# Fitting a helical minibinder to a Clostridium GIY-YIG protein

The target is a GIY-YIG domain-containing protein from Clostridium, and the sequence here may be just one domain of it. The site combines a helix near its C-terminus with neighboring loops.

Target: MNKLEEKKCYKEYHKNYYKENKEYFKDYYKNYYLKNKEKMKENHQKYLDSNKGEFVYFHLDKDGEVLYVGSYLDRPIEERQSAHLTGNSNLKMTAEEYKEKYGLDKIIYKDYFGFMFNLDELHFVENYFIEKYKPILNKVRPKFNEDNFALKKEGLEYMAEAMFIQEFDMGKYFKGDVA

Starting minibinder, 65 residues: SREEERRTEEEVKRYIREVAREGPKPPLEKERRFADEMAEKYPDNPDIQFYVSILQGLLELYASQ

Folding the sequences together gives this model.
Amino acid sequence: MNKLEEKKCYKEYHKNYYKENKEYFKDYYKNYYLKNKEKMKENHQKYLDSNKGEFVYFHLDKDGEVLYVGSYLDRPIEERQSAHLTGNSNLKMTAEEYKEKYGLDKIIYKDYFGFMFNLDELHFVENYFIEKYKPILNKVRPKFNEDNFALKKEGLEYMAEAMFIQEFDMGKYFKGDVA
Amino acid sequence: SREEERRTEEEVKRYIREVAREGPKPPLEKERRFADEMAEKYPDNPDIQFYVSILQGLLELYASQ
Repeated sequence: MNKLEEKKCYKEYHKNYYKENKEYFKDYYKNYYLKNKEKMKENHQKYLDSNKGEFVYFHLDKDGEVLYVGSYLDRPIEERQSAHLTGNSNLKMTAEEYKEKYGLDKIIYKDYFGFMFNLDELHFVENYFIEKYKPILNKVRPKFNEDNFALKKEGLEYMAEAMFIQEFDMGKYFKGDVA
Repeated sequence: SREEERRTEEEVKRYIREVAREGPKPPLEKERRFADEMAEKYPDNPDIQFYVSILQGLLELYASQ
């Protein structure tokens, strides 16, 4: 068997191994993967308890430019985005109006829950990104008191940048022919 | 085990918070060793690797001050 045929056979073996052992991988992914997915499928109370965090979020246009930065503490990210996307926030636009007027394309966020930021620290991180991106829709800067920081300011800035991004699913806020 | 890995992830997060709270206070050798050991012990756990990298970055940031 030549090296190319060997690579194809190895690739097909791994594909079949995965499919034939699906129950084994299902248990593995269920314990690791579904913790984040369960928050999308639970009743209102489990959803609230599983989805609260320490969020800084970014509204992006189709070119990836930051339109708006906000934060949200100890409540689900969807509560805040729902308010923004249904015309019930300071932005005063539905998702469709937002897309039409400013080109809203994507919402991403960082969840700092494991770092246990207090409100002043979270507002500092929000303001850090407002200063960095200068988003056109932020009219008012968040207020914070550095005397209340438990963490050093330089560490906060590092951690602000270092946390991975997640994408918020905006799909249900746009009407379409997709089921 | 998965429970051991979850506890380890939480412990790495605790180290991150403590280093970020205290700032540079040499020596940080205990924290450096912990980060290196956890990276070596759990090479296939992406969450542990990610948080260890944050801890290592904080330690490097503070070492340069």

The binder's first and third helices face the target's helix, around E154 to A162, and loop residues including F113 to M116, L151, K152, M163 and F164. However believable they look, all structures and binding effects here are computed, not measured. Each variant is compared with the working design, the best up to that point.

## Where the two helices meet the target

Problem: What does A20E do in the binder's first helix?

Solution: Predicted binding is sharply reduced. A20 rests against target L151 and M159 and shares a backbone hydrogen bond with target K152, while the variant has no reliable pose. This close, greasy spot probably lacks room for a charged glutamate.

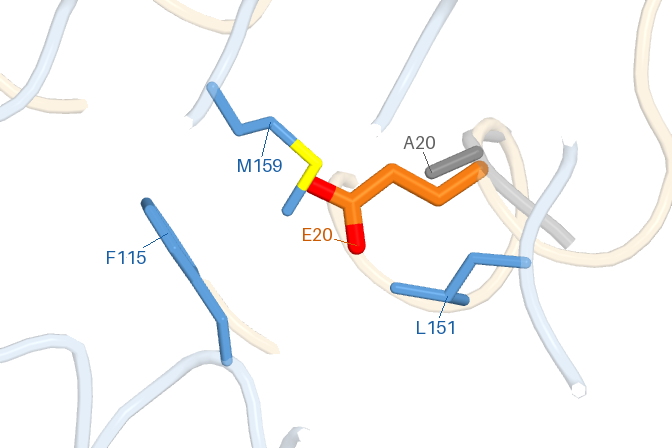
A20E, laid onto the earlier pose, near target F115, L151 and M159, with the old side chain gray, the new one orange and target residues blue. In every panel, a dashed line is a polar contact in that particular model; the description keeps to bonds found in a majority of the models.

Problem: How does L58V fare in the third helix?

Solution: Predicted affinity falls steeply. Leucine reaches target Y158 and M159, but valine keeps only Y158 and the binder shifts. Hydrophobicity alone seems insufficient without leucine's reach.

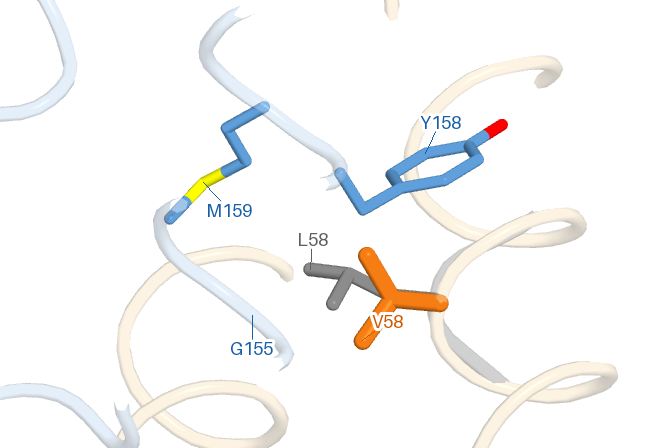
L58V with target G155, Y158 and M159.

Problem: What follows from D47Y+I54Y, both in the third helix?

Solution: The pair is computed to be highly unfavorable. D47 had hydrogen-bonded to target Y32, and I54 had nestled against target F115 and A162. Now no dependable pose emerges. Tyrosine may crowd position 54, but neither mutation is tested alone.

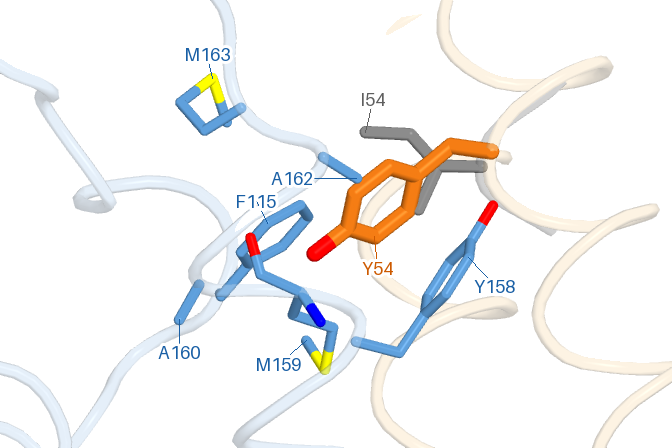
I54Y, laid onto the earlier pose, amid target F115, Y158, M159, A162 and M163.

Problem: What is the effect of R14L in the first helix?

Solution: It is expected to enhance affinity, and joins the working design. R14 had no consistent partner, and leucine only grazes target M116. In the shifted pose, however, binder R17 gains hydrogen bonds to the backbone of target F115 and M116, plus contact with L151. The benefit may come through this better-seated arginine.

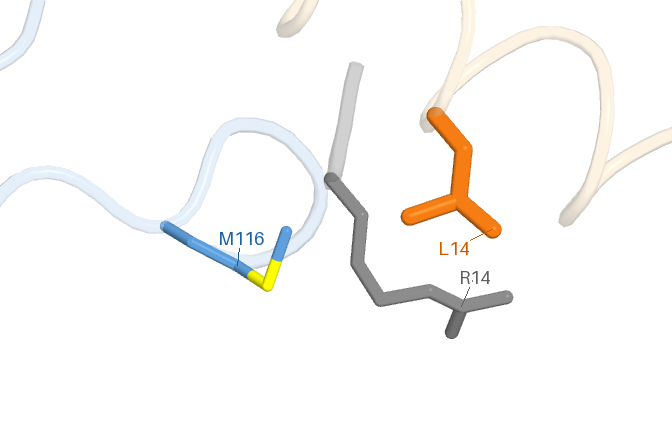
R14L beside target M116.

Problem: What happens with G57D in the third helix?

Solution: It is predicted to diminish binding greatly. Glycine scarcely met target Y158, whereas aspartate presses against it and forms a hydrogen bond. The pose shifts, and the new bond may not repay the cost of fitting a charge into tight quarters.

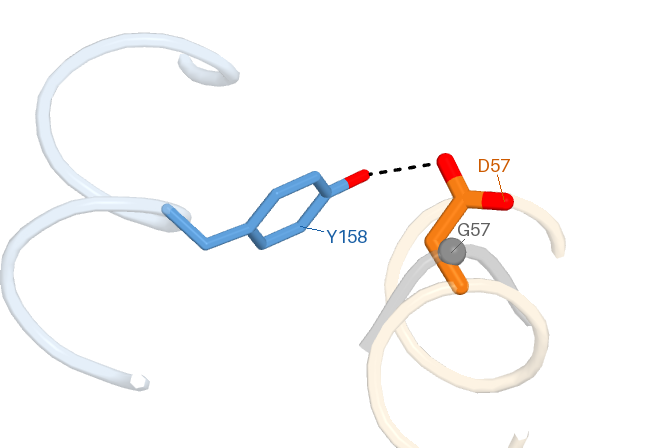
G57D beside target Y158.

## The rim and the start of the third helix

Problem: What comes of E22L+D44N, in the first helix and a loop?

Solution: Predicted binding is improved, and both mutations carry forward. Position 22 brushes target K152 before and after, and position 44 has no lasting contact. The pose shifts and two negative charges disappear, but the contacts do not explain the gain, and neither mutation can claim it alone.

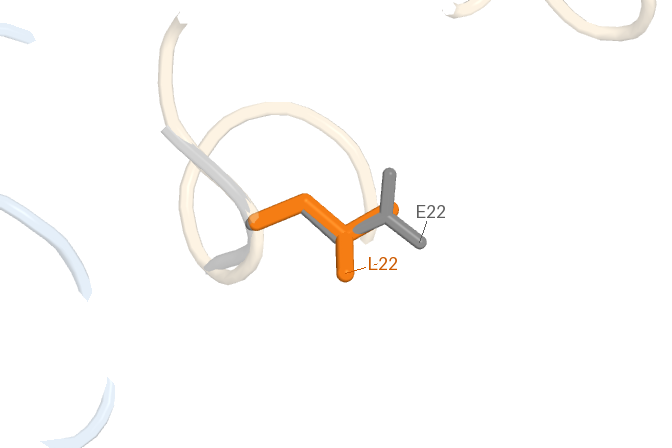
E22L, with the old binder laid onto the new pose and no target residue near enough to draw.

Problem: How does the third helix respond to F50E?

Solution: Predicted binding is essentially unchanged, so F50 stays. The ring lay against target M163 and F164, and glutamate keeps only F164. New contacts may compensate: binder R17 meets target F115, binder R21 meets L151, and binder Y51 meets F164.

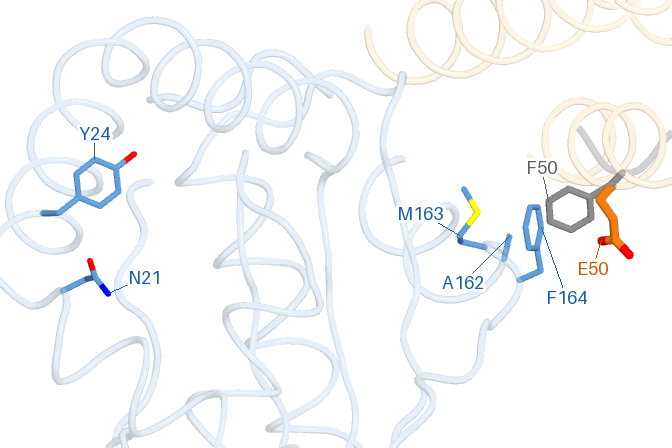
F50E with target N21, Y24, A162, M163 and F164.

Problem: What does R7E change, early in the first helix?

Solution: Predicted affinity holds about level, and the mutation is not kept. Although the pose shifts, neither side chain steadily touches the target, which probably explains why reversing the charge matters so little.

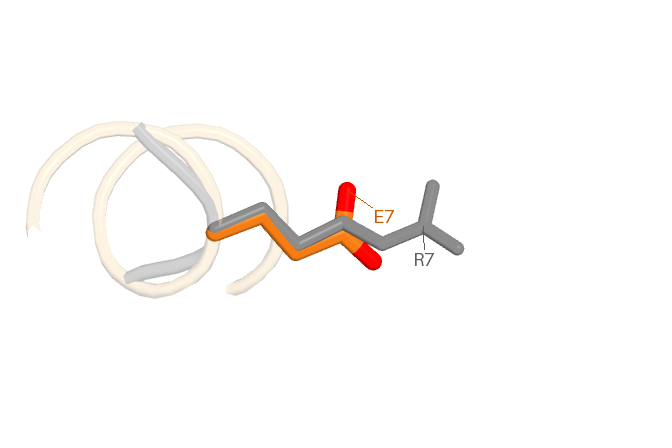
R7E, with the old binder laid onto the new pose and no target residue within drawing range.

## Along the target's loops

Problem: What is the result of R17K in the first helix?

Solution: Predicted affinity drops markedly. Lysine retains the hydrogen bonds to the backbone of target F115 and M116 and still touches L151, but leans on F115 instead of M116. Binder A20 also loses target M159, and binder I54 loses its backbone hydrogen bond to target Y158. Arginine's broad, flat tip may hold a pose that charge alone cannot.

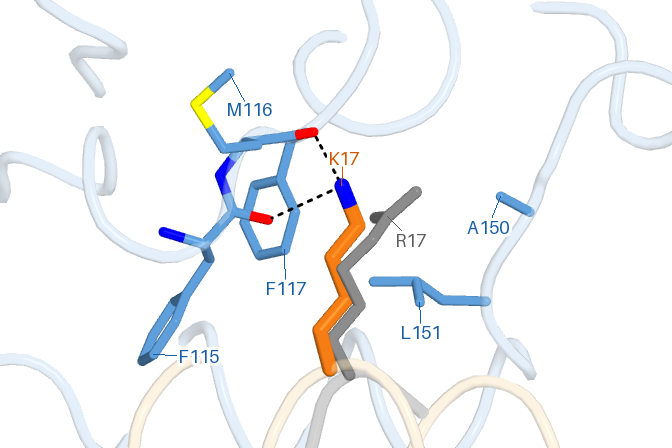
R17K with target F115, M116, F117, A150 and L151.

Problem: What about F50Y in the third helix?

Solution: This is computed to be unfavorable. Tyrosine adds hydrogen bonds to the backbone of target A162 and F164 but gives up M163, and binder R17 loses its bond to target M116. Since glutamate also gives up M163 without penalty, the likelier cost is the shift that accommodates the hydroxyl.

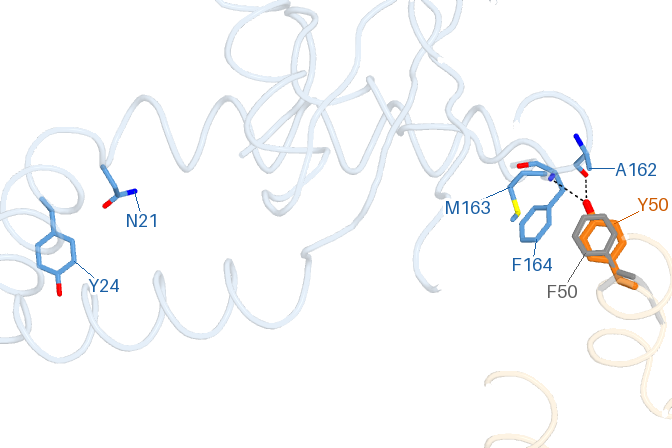
F50Y with target N21, Y24, A162, M163 and F164.

Problem: How does L14Y+R17Q play out in the first helix?

Solution: Predicted binding is greatly reduced, and the binder adopts a different pose. Y14 loses leucine's light touch on target M116. Q17 merely skims target F115, M116 and L151, without arginine's hydrogen bonds. That fits the sensitivity seen with R17K, though tyrosine may share the blame.

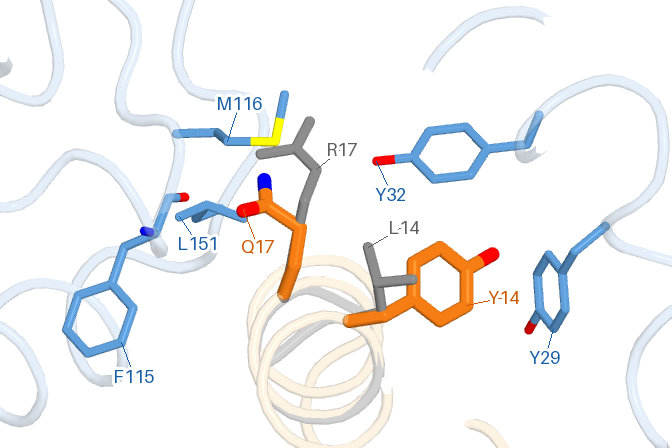
L14Y+R17Q, with the old binder laid onto the new pose, near target Y29, Y32, F115, M116 and L151.

Problem: What does K13H do, one turn before binder R17?

Solution: It is expected to reduce affinity. Lysine lies against target F115, while histidine meets G114 instead. Binder I16 loses target M159, and binder I54 loses its backbone bond to target Y158, suggesting that the disturbance spreads to both helices.

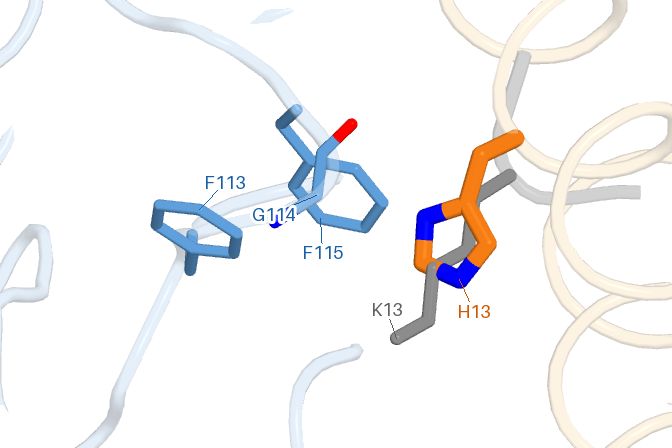
K13H with target F113, G114 and F115.

## Across the target's helix and the adjoining loop

Problem: What is the effect of I54V in the third helix?

Solution: Predicted binding is about the same, and I54 remains. Valine preserves both the contact with target A162 and the backbone hydrogen bond to Y158, so isoleucine's extra carbon appears dispensable.

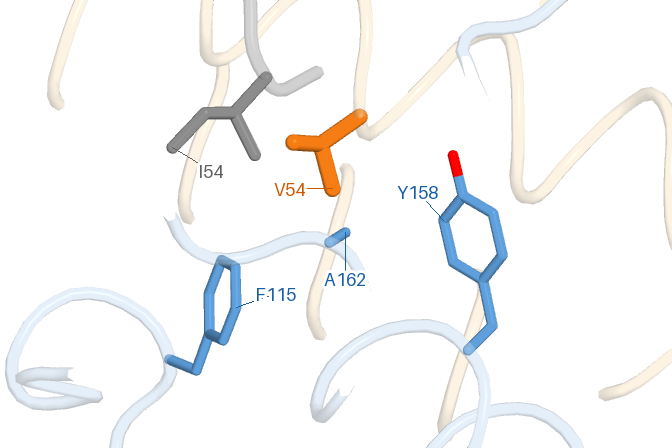
I54V with target F115, Y158 and A162.

Problem: How does K13V fare in the first helix?

Solution: Predicted affinity barely moves, so K13 is retained. Valine keeps target F115 and adds G114, although binder Q65 loses its hydrogen bond to target E154. Set beside histidine, this suggests that touching F115 matters more than carrying a charge.

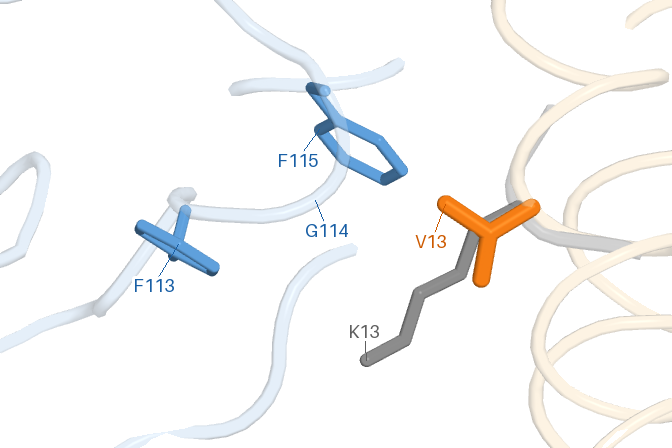
K13V with target F113, G114 and F115.

Problem: What happens with L61K, late in the third helix?

Solution: It is predicted to boost binding, and enters the working design. Leucine touched target Y158, whereas lysine lies along E154 and forms a salt bridge with it. As the pose shifts, binder K13 bonds to the backbone of target F113, binder L58 gains a backbone bond to target Y158, and binder A20 trades target M159 for G155. Pairing opposite charges plausibly drives the gain.

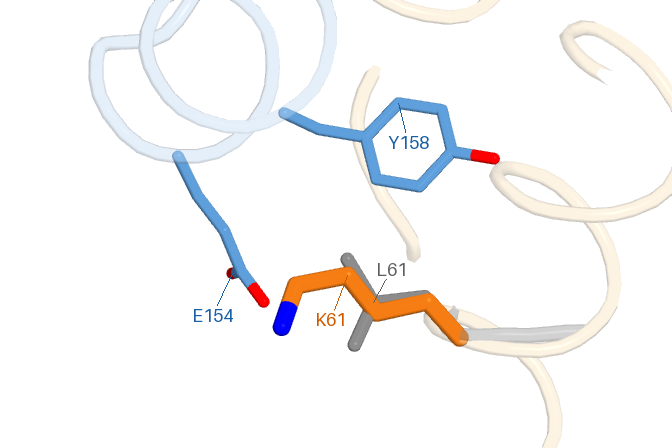
L61K, with the old binder laid onto the new pose, beside target E154 and Y158.

## What this target wants from a binder

The best design carries R14L+E22L+D44N+L61K. Its predicted binding is greatly improved over the start, and its interface is modelled with confidence.

Final design: SREEERRTEEEVKLYIREVARLGPKPPLEKERRFADEMAEKYPNNPDIQFYVSILQGLLEKYASQ

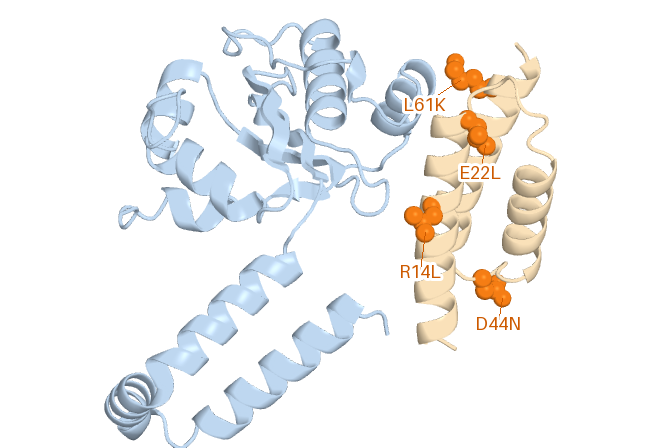
The final complex, with the target pale blue, the binder pale orange and side chains that differ from the start as orange spheres.

On the binder's first helix, the predictions favor arginine at 17 to engage the target's F115 and M116 loop, and a small alanine at 20 against target L151 and G155. Lysine or valine at 13 keeps contact with target F115, which binder I16 also covers. Leucine is preferred to arginine at 14.

On the third helix, they favor isoleucine or valine at 54 against target A162, glycine at 57 and leucine at 58 beside target Y158, and lysine at 61 opposite target E154, which binder Y62 and Q65 also meet. Position 50 accepts phenylalanine or glutamate next to target F164.

The predictions argue against acids at binder positions 20 and 57, shorter replacements for R17 or L58, histidine at 13, tyrosine at 50, and the D47Y+I54Y pair. Here, an added hydrogen bond is no guarantee of better predicted binding when it moves the rest of the interface.